The target is an EF-hand domain-containing protein, and the binder is an 82-residue, three-helix minibinder. The site is mostly helical, a leucine-rich surface bordered by charged residues, many of them arginines.

Target sequence: MAAGEQQSREYLERHGLPALLHRLAALLLYHRPERPRQFLIEALEAVRAARRGEAAMPGVLDEADAEAAFRMLDAAGRGFVTGRQCRAALTTLGLSTAELRVGDEEEVGLPAFKEEV

Starting binder sequence: SARERRRRNLERVLEEYVEELKAMAAAAGALGEELLDIFEFFKEQSVEIFHERGGRGITAEDVIEELIDDFRELVREAERRR

Structure prediction before any mutation:
């Protein structure tokens, strides 16, 4: 293995670049905006504010779609889904799971789910 | 040089991520020139920021700031050309 490539991969991951790229791509693929570049300016500004602690990190799905997905996963109506279900949902959407800090059996409520998707 | 080698390694890794996104977009039926341009633009700007900063590193904040500035300029140019 090229040690330099592994170091670069770890460096990029530590600084959140792959997650950023995947988030931007997921936003574009999900929303299919008529003006992709203008849409991305707004999305990047929201991510910047969230990384500064000035706002919550925006989700990929809009709030109504995120709630619908949660309700479908939480068929029993318990008020939560598992971390495994969150990870599967992110993978299906093409989003990185590297930032997901929940265990596979940990309970995730709707507000937390909305932030992760 | 060591700096140049690190730059090429970063570019190679970023290209892997871009290729994954192209495959995802193709699978979703959304692969088009504009999306391809955006993915390649991200890669190119990330590598350029690393180079301009003297090989000291790159953060998501650095990339975000440069992408915002660059996309605003592209939108402005498009409006001028109509």
């Amino acid at each position: 293995m090229a040690a330099g490539e592994q170091q670069s991969r770890e460096y990029l991951e530590r600084h959140g670049l792959p997650a950023l790229l995947h988030r931007l791509a997921a936003l574009l693929l999900y929303h299919r905006p008529e003006r992709p570049r203008q849409f991305l300016i707004e999305a990047l500004e929201a991510v910047r504010a969230a990384r500064r602690g000035e706002a919550a990190m925006p989700g990929v799905l809009d709030e109504a779609d995120a709630e619908a997905a949660f309700r479908m996963l939480d068929a029993a109506g318990r008020g939560f889904v598992t971390g495994r279900q969150c990870r599967a949902a992110l993978t299906t959407l093409g989003l990185s799971t590297a930032e997901l800090r929940v265990g596979d059996e940990e309970e995730v409520g709707l507000p937390a789910f909305k932030e992760e998707v | 040089s060591a700096r140049e080698r690190r730059r090429r390694n970063l570019e190679r890794v970023l290209e892997e991520y871009v290729e994954e996104l192209k495959a995802m977009a193709a699978a979703a039926g959304a692969l088009g020139e504009e999306l391809l341009d955006i993915f390649e633009f991200f890669k190119e700007q990330s590598v350029e920021i690393f180079h301009e900063r003297g090989g000291r590193g790159i953060t998501a904040e650095d990339v975000i700031e440069e992408l915002i500035d660059d996309f605003r300029e592209l939108v402005r140019e498009a409006e001028r050309r109509r």

All structures and binding effects here, however reasonable, are computed rather than measured. Mutations are always in the binder, and each variant is compared with its parent, the best design so far.

## Variant 1

Leu21 touches target Leu21, His22 and Ala25, Phe39 touches target Ala25, and Glu61 pairs with target Arg51. What follows from Leu21 to Phe, Phe39 to Tyr and Glu61 to Lys?

Prediction: A large loss, with no reliable pose. Crowding near target Ala25 or repulsion between lysine and arginine could contribute.

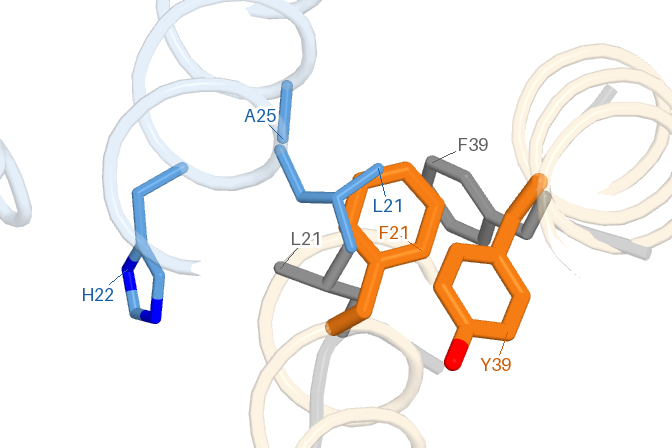
Leu21 to Phe and Phe39 to Tyr (old gray, new orange) beside target Leu21, His22 and Ala25 (blue). These views use one predicted model apiece and draw its polar contacts as dashes; the text goes by what most predictions agree on, which may be fewer bonds.

## Variant 2

Phe42 rests against target Leu20 and Leu21. How does Phe42 to Lys fare?

Prediction: It is strongly disfavored by the calculation. The pose is uncertain, but burying a charge among leucines is probably costly.

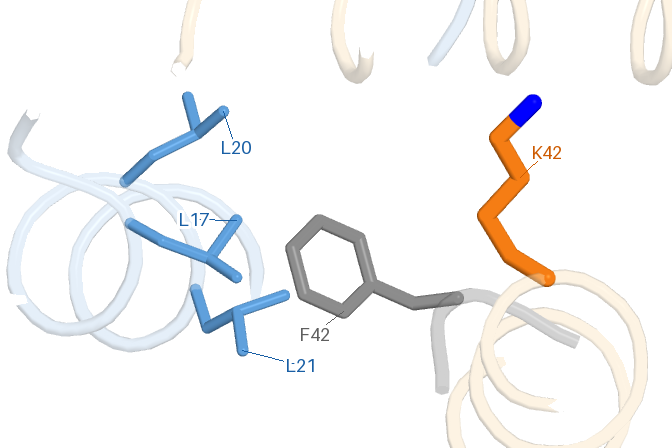
Phe42 to Lys beside target Leu17, Leu20 and Leu21.

## Variant 3

Arg6 grazes target Ser8, Ile38 meets target Arg37 and Leu40, and Phe42 covers the target leucines. What about Arg6 to His, Ile38 to Trp and Phe42 to Val?

Prediction: The variant is predicted to bind worse and cannot be placed confidently. Adding bulk at one spot and removing it nearby may spoil the fit.

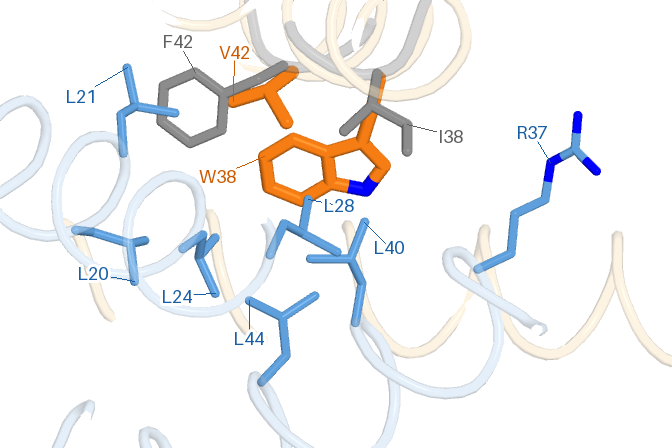
Ile38 to Trp and Phe42 to Val near target Leu20, Leu21, Arg37 and Leu40.

## Variant 4

Leu14 touches target Leu12, Ile64 meets target Leu20, Leu44 and Arg48, and Arg72 contacts target Ile41 and Glu45. What do Leu14 to Arg, Ile64 to Trp and Arg72 to Trp do?

Prediction: They bring a large predicted loss and no dependable pose. Buried charge, crowding and removal of the salt bridge to target Glu45 are all possible causes.

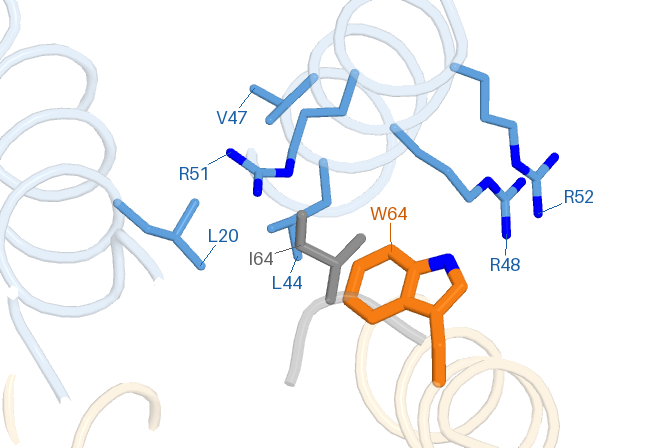
Ile64 to Trp, overlaid on the parent's pose, near target Leu20, Leu44 and Arg48.

## Variant 5

Glu65 forms salt bridges with target Arg48 and Arg52. What is the effect of Glu65 to Tyr?

Prediction: The variant is predicted to bind better and becomes the parent. Tyrosine lies against target Arg48 and hydrogen-bonds to target Arg52, which may outweigh the lost charge pairing. Contacts also shift elsewhere, with binder Phe50 reaching target Leu12 and His15.

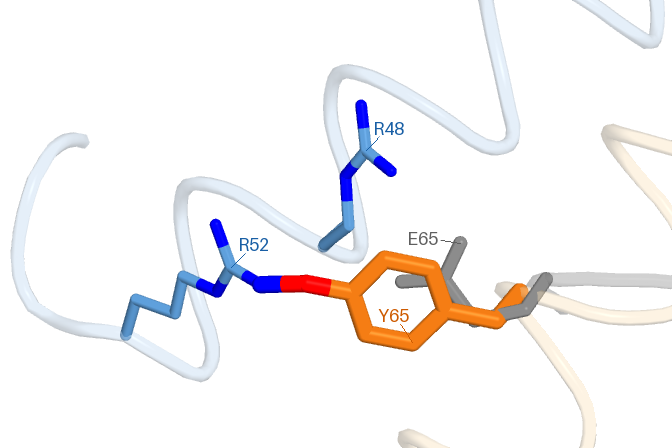
Glu65 to Tyr beside target Arg48 and Arg52.

## Variant 6

Glu20 skims target His22, Met24 covers target Ala25 and Leu29, and Phe71 meets target Leu40, Ile41 and Leu44. How do Glu20 to Arg, Met24 to Ala and Phe71 to Leu fare?

Prediction: Together they are predicted to be highly deleterious, leaving the pose unresolved. Shrinking two nonpolar side chains may remove too much packing.

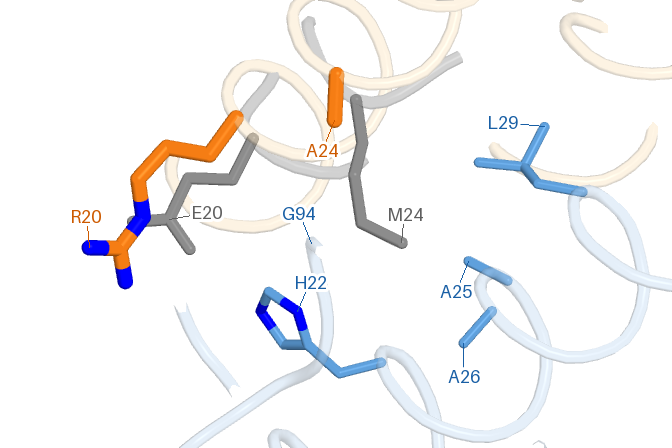
Met24 to Ala and Glu20 to Arg, overlaid on the parent's pose, near target His22, Ala25 and Leu29.

## Variant 7

Arg6 brushes target Ser8 and Tyr11, Met24 covers target Ala25 and Leu29, and Ser46 just reaches target Leu17. What comes of Arg6 to His, Met24 to Glu and Ser46 to Phe?

Prediction: The set is predicted to diminish binding sharply. Phe46 gains packing against target Leu12 and Leu17, but His6 and Glu24 make only faint contact. A carboxylate probably suits the nonpolar patch at target Leu29 poorly.

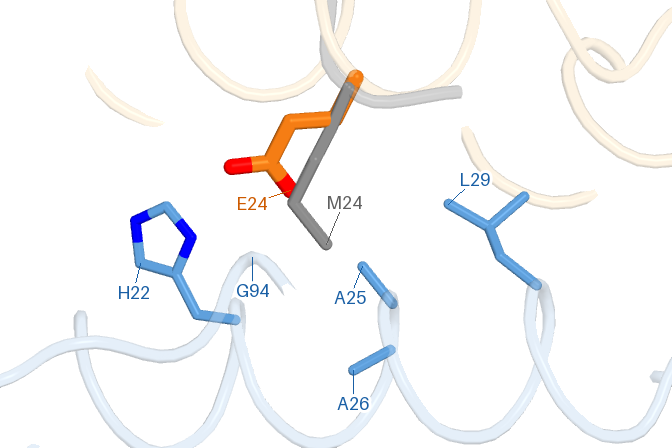
Met24 to Glu near target His22, Ala25 and Leu29.

## Variant 8

Leu21 contacts target Leu21 and His22, Ile38 target Arg37 and Leu40, and Leu67 target Leu44. What happens with Leu21 to His, Ile38 to Val and Leu67 to Val?

Prediction: The calculation strongly disfavors them and yields no trustworthy pose. More polar or shorter side chains likely weaken the hydrophobic contact.

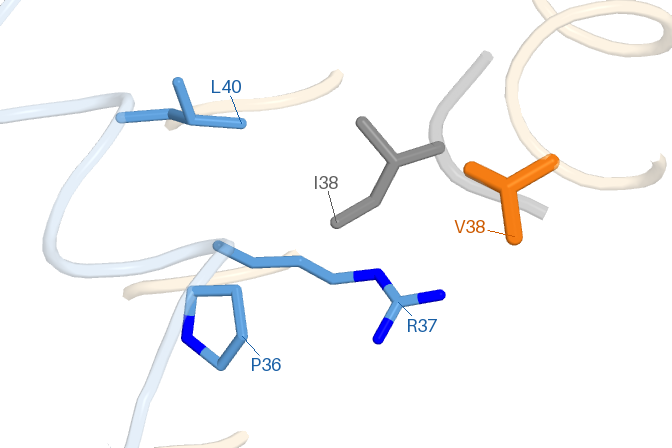
Ile38 to Val, overlaid on the parent's pose, near target Pro36, Arg37 and Leu40.

## Variant 9

Gly54 grazes target Tyr11, Ala60 skims target His15 and Arg51, and Glu61 now pairs with target Arg52. What do Gly54 to Arg, Ala60 to Leu and Glu61 to Asp do?

Prediction: A large predicted gain makes this the parent. Arg54 meets target Tyr11 with packing and a backbone hydrogen bond, Leu60 rests on target Gly16 and Arg51, and Asp61 only brushes the nearby arginines. Filling space at the rim may explain the gain, though no mutation is tested alone.

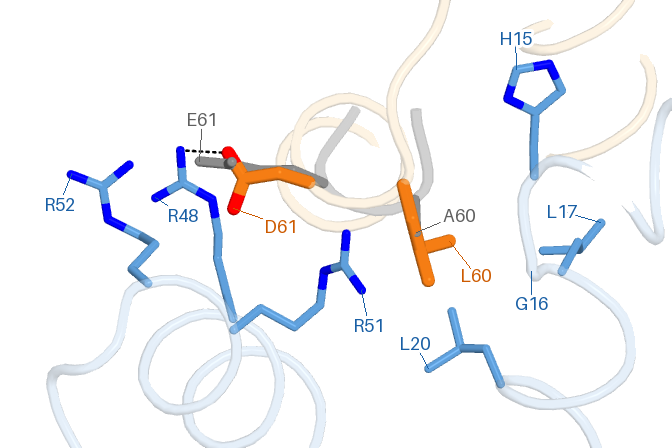
Ala60 to Leu and Glu61 to Asp near target His15, Gly16, Arg51 and Arg52.

## Variant 10

Phe42 sits on target Leu21 and Leu24, Arg54 engages target Tyr11, and Leu67 lightly touches target Leu20 and Leu44. What about Phe42 to Trp, Arg54 to Pro and Leu67 to Arg?

Prediction: This variant is predicted to bind far worse, with no clear pose. Tryptophan may be too large, proline may distort the loop, and arginine brings charge toward leucines.

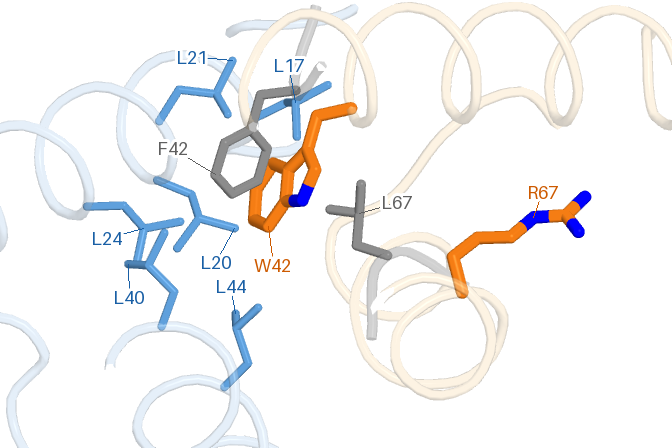
Phe42 to Trp and Leu67 to Arg near target Leu20, Leu21, Leu24 and Leu44.

## Variant 11

Phe50 contacts target Tyr11, Leu12, His15 and Leu17, Asp61 brushes target arginines, and Phe71 meets target Leu40, Ile41 and Leu44. How do Phe50 to Met, Asp61 to His and Phe71 to Ile fare?

Prediction: The result is a predicted loss. Met50 keeps the same partners and His61 leans on target Arg48, while Ile71 meets target Arg37 and Ile41. Its retreat from the leucines, or the missing acid at 61, may be responsible.

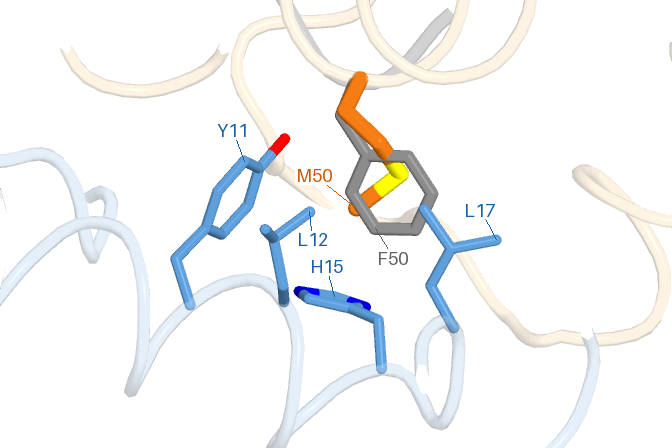
Phe50 to Met, with the parent overlaid on the new pose, near target Tyr11, Leu12, His15 and Leu17.

## Variant 12

Met24 covers target Ala25 and Leu29, Tyr65 rests on target Arg48, and Ala78 has no lasting contact. What follows from Met24 to Ala, Tyr65 to Glu and Ala78 to Arg?

Prediction: The combination is predicted to be beneficial and is carried forward. Ala24 scarcely reaches target Leu29, Glu65 regains salt bridges to target Arg48 and Arg52, and Arg78 lies against target Arg37 despite their like charges. The contacts do not settle the cause, especially since tyrosine outranks glutamate at 65 in variant 5.

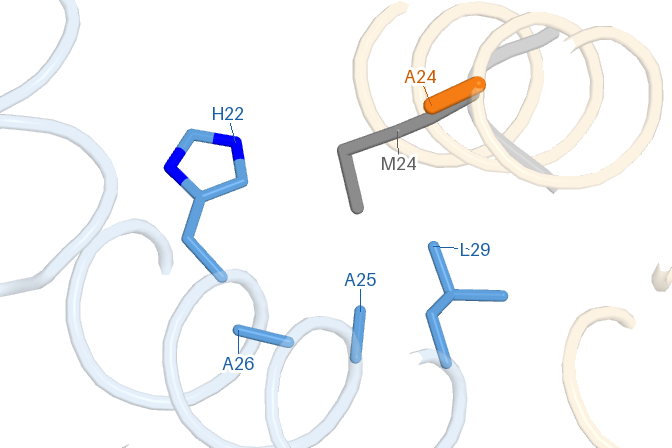
Met24 to Ala near target Ala25 and Leu29.

## Variant 13

Arg54 touches target Tyr11, Asp61 now pairs with target Arg51, and Val75 meets target Arg37 and Ile41. What do Arg54 to Leu, Asp61 to Arg and Val75 to Trp do?

Prediction: They are predicted to diminish binding greatly. Leu54 retains target Tyr11, Trp75 keeps only target Arg37, and Arg61 sits close to target Arg52. Trading a salt bridge for repulsion probably contributes.

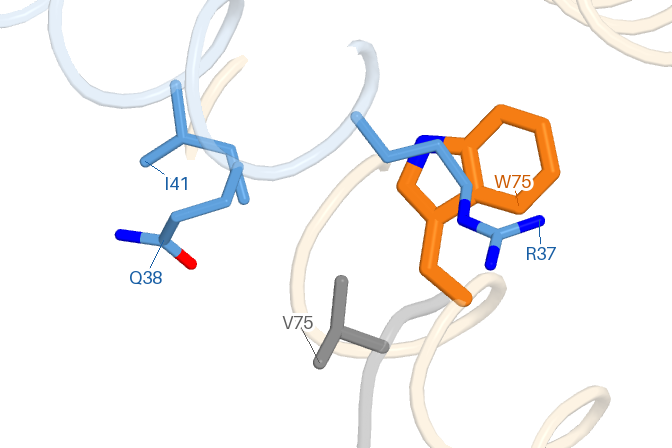
Val75 to Trp near target Arg37, Gln38 and Ile41.

## Variant 14

Glu34 touches target Pro36 and pairs with target Arg37, Asp61 pairs with target Arg51, and Arg78 adjoins target Arg37. What comes of Glu34 to Trp, Asp61 to Gln and Arg78 to Gln?

Prediction: A large loss is predicted. Trp34 keeps target Pro36, Gln61 hydrogen-bonds to target Arg51, and Gln78 stays against target Arg37. These neutral contacts seem a poor substitute for the salt bridges.

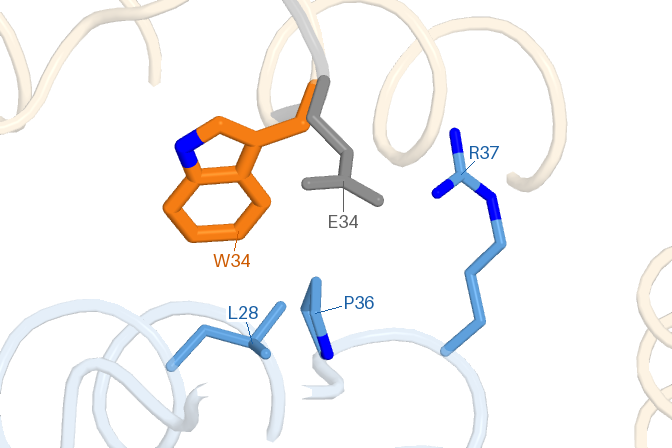
Glu34 to Trp near target Leu28, Pro36 and Arg37.

## Variant 15

Leu14 lies against target Leu12 and Leu17. How does Leu14 to Val fare?

Prediction: It is predicted to be neutral, and the parent stays. Val14 keeps only target Leu12, but binder Ser46 now meets target Leu17 and binder Tyr17 adds packing, perhaps compensating.

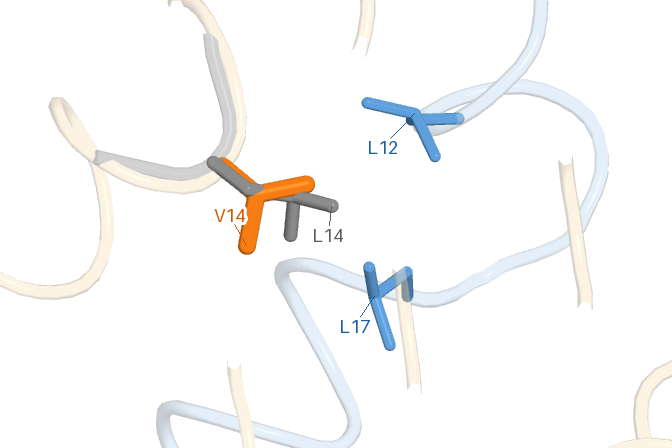
Leu14 to Val beside target Leu12 and Leu17.

## Variant 16

Asn9 touches target Gly4 and Glu5, Glu20 skims target His22, and Phe42 covers target Leu17, Leu21 and Leu24. What about Asn9 to Gly, Glu20 to Arg and Phe42 to Leu?

Prediction: Computed binding is essentially unchanged, so the parent is kept. Gly9 makes faint contact, Arg20 has no steady partner, and Leu42 holds target Leu21. Leucine apparently preserves enough nonpolar surface.

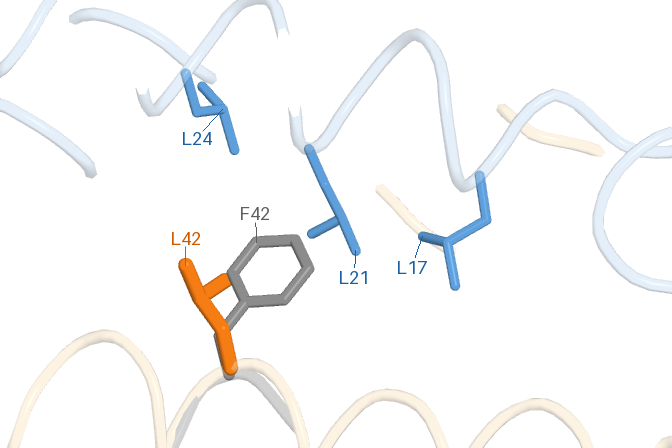
Phe42 to Leu beside target Leu17, Leu21 and Leu24.

## Variant 17

Glu34 pairs with target Arg37, Arg54 touches target Tyr11, and Ile68 meets target Leu44, Glu45 and Arg48. What happens with Glu34 to Gly, Arg54 to Val and Ile68 to Gln?

Prediction: The variant is disfavored by the calculation. Val54 keeps its partner and Gln68 hydrogen-bonds to target Ile41, Glu45 and Arg48. Salt bridges from binder positions 34, 65 and 72 disappear, however, which may outweigh the new bonds.

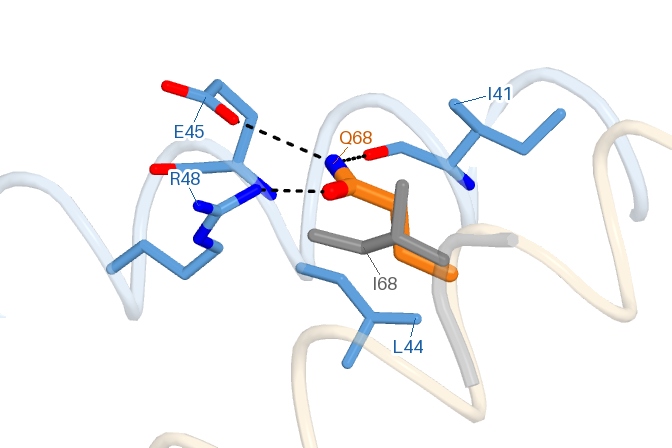
Ile68 to Gln near target Ile41, Leu44, Glu45 and Arg48.

## Variant 18

Asn9 touches target Gly4 and Glu5, Ala28 has a backbone hydrogen bond with target Arg32, and Leu60 rests on target Gly16 and Arg51. What do Asn9 to His, Ala28 to Gln and Leu60 to Arg do?

Prediction: The variant is predicted to bind much worse. His9 and Gln28 preserve the old contacts. Arg60 hydrogen-bonds to the backbone of target Arg14 but puts positive charge beside target Arg51, a plausible source of the loss.

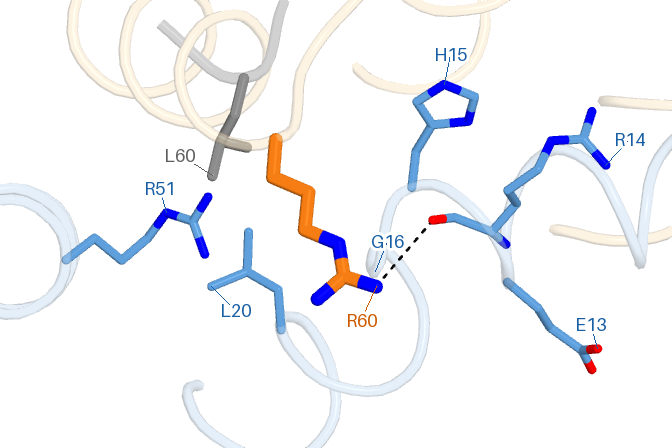
Leu60 to Arg near target Arg14, His15, Gly16 and Arg51.

## The best design and what the target wants

Variant 12 ranks highest and is predicted to bind far better than the start. It carries Met24 to Ala, Gly54 to Arg, Ala60 to Leu, Glu61 to Asp and Ala78 to Arg, with position 65 back to glutamate.

Final binder sequence: SARERRRRNLERVLEEYVEELKAAAAAAGALGEELLDIFEFFKEQSVEIFHERRGRGITLDDVIEELIDDFRELVRERERRR

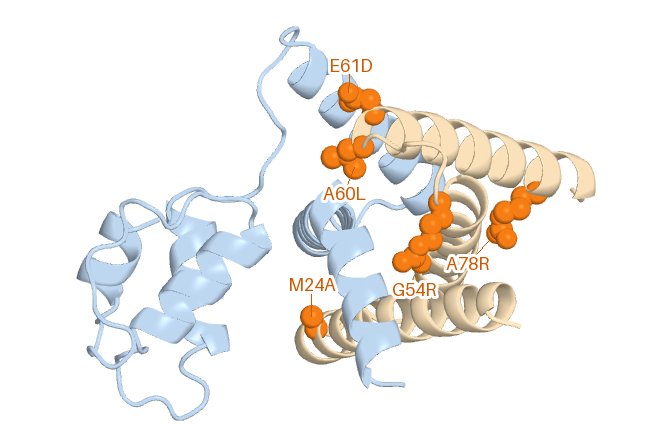
The final complex, with the target pale blue, the binder pale orange and side chains that differ from the start as orange spheres.

The predictions favor a nonpolar binder face over the target's leucines and Ile41, built from positions 14, 21, 42, 50, 64, 68 and 71. Valine is tolerated at 14 and leucine appears acceptable at 42, whereas both variants that shrink Phe71, alongside other mutations, lose ground. At the rim, Arg54 and Leu60 add packing and are favored as a set with Asp61.

Around this face, the predictions favor acids at binder positions 34 and 61, opposite target Arg37 and Arg51. Position 65 can engage target Arg48 and Arg52 with either glutamate or tyrosine. They argue against charge among the leucines, most clearly at 42. With less certainty, because the mutations come in groups, they also argue against positive charge at 60 or 61 and tryptophan at the interface positions tried.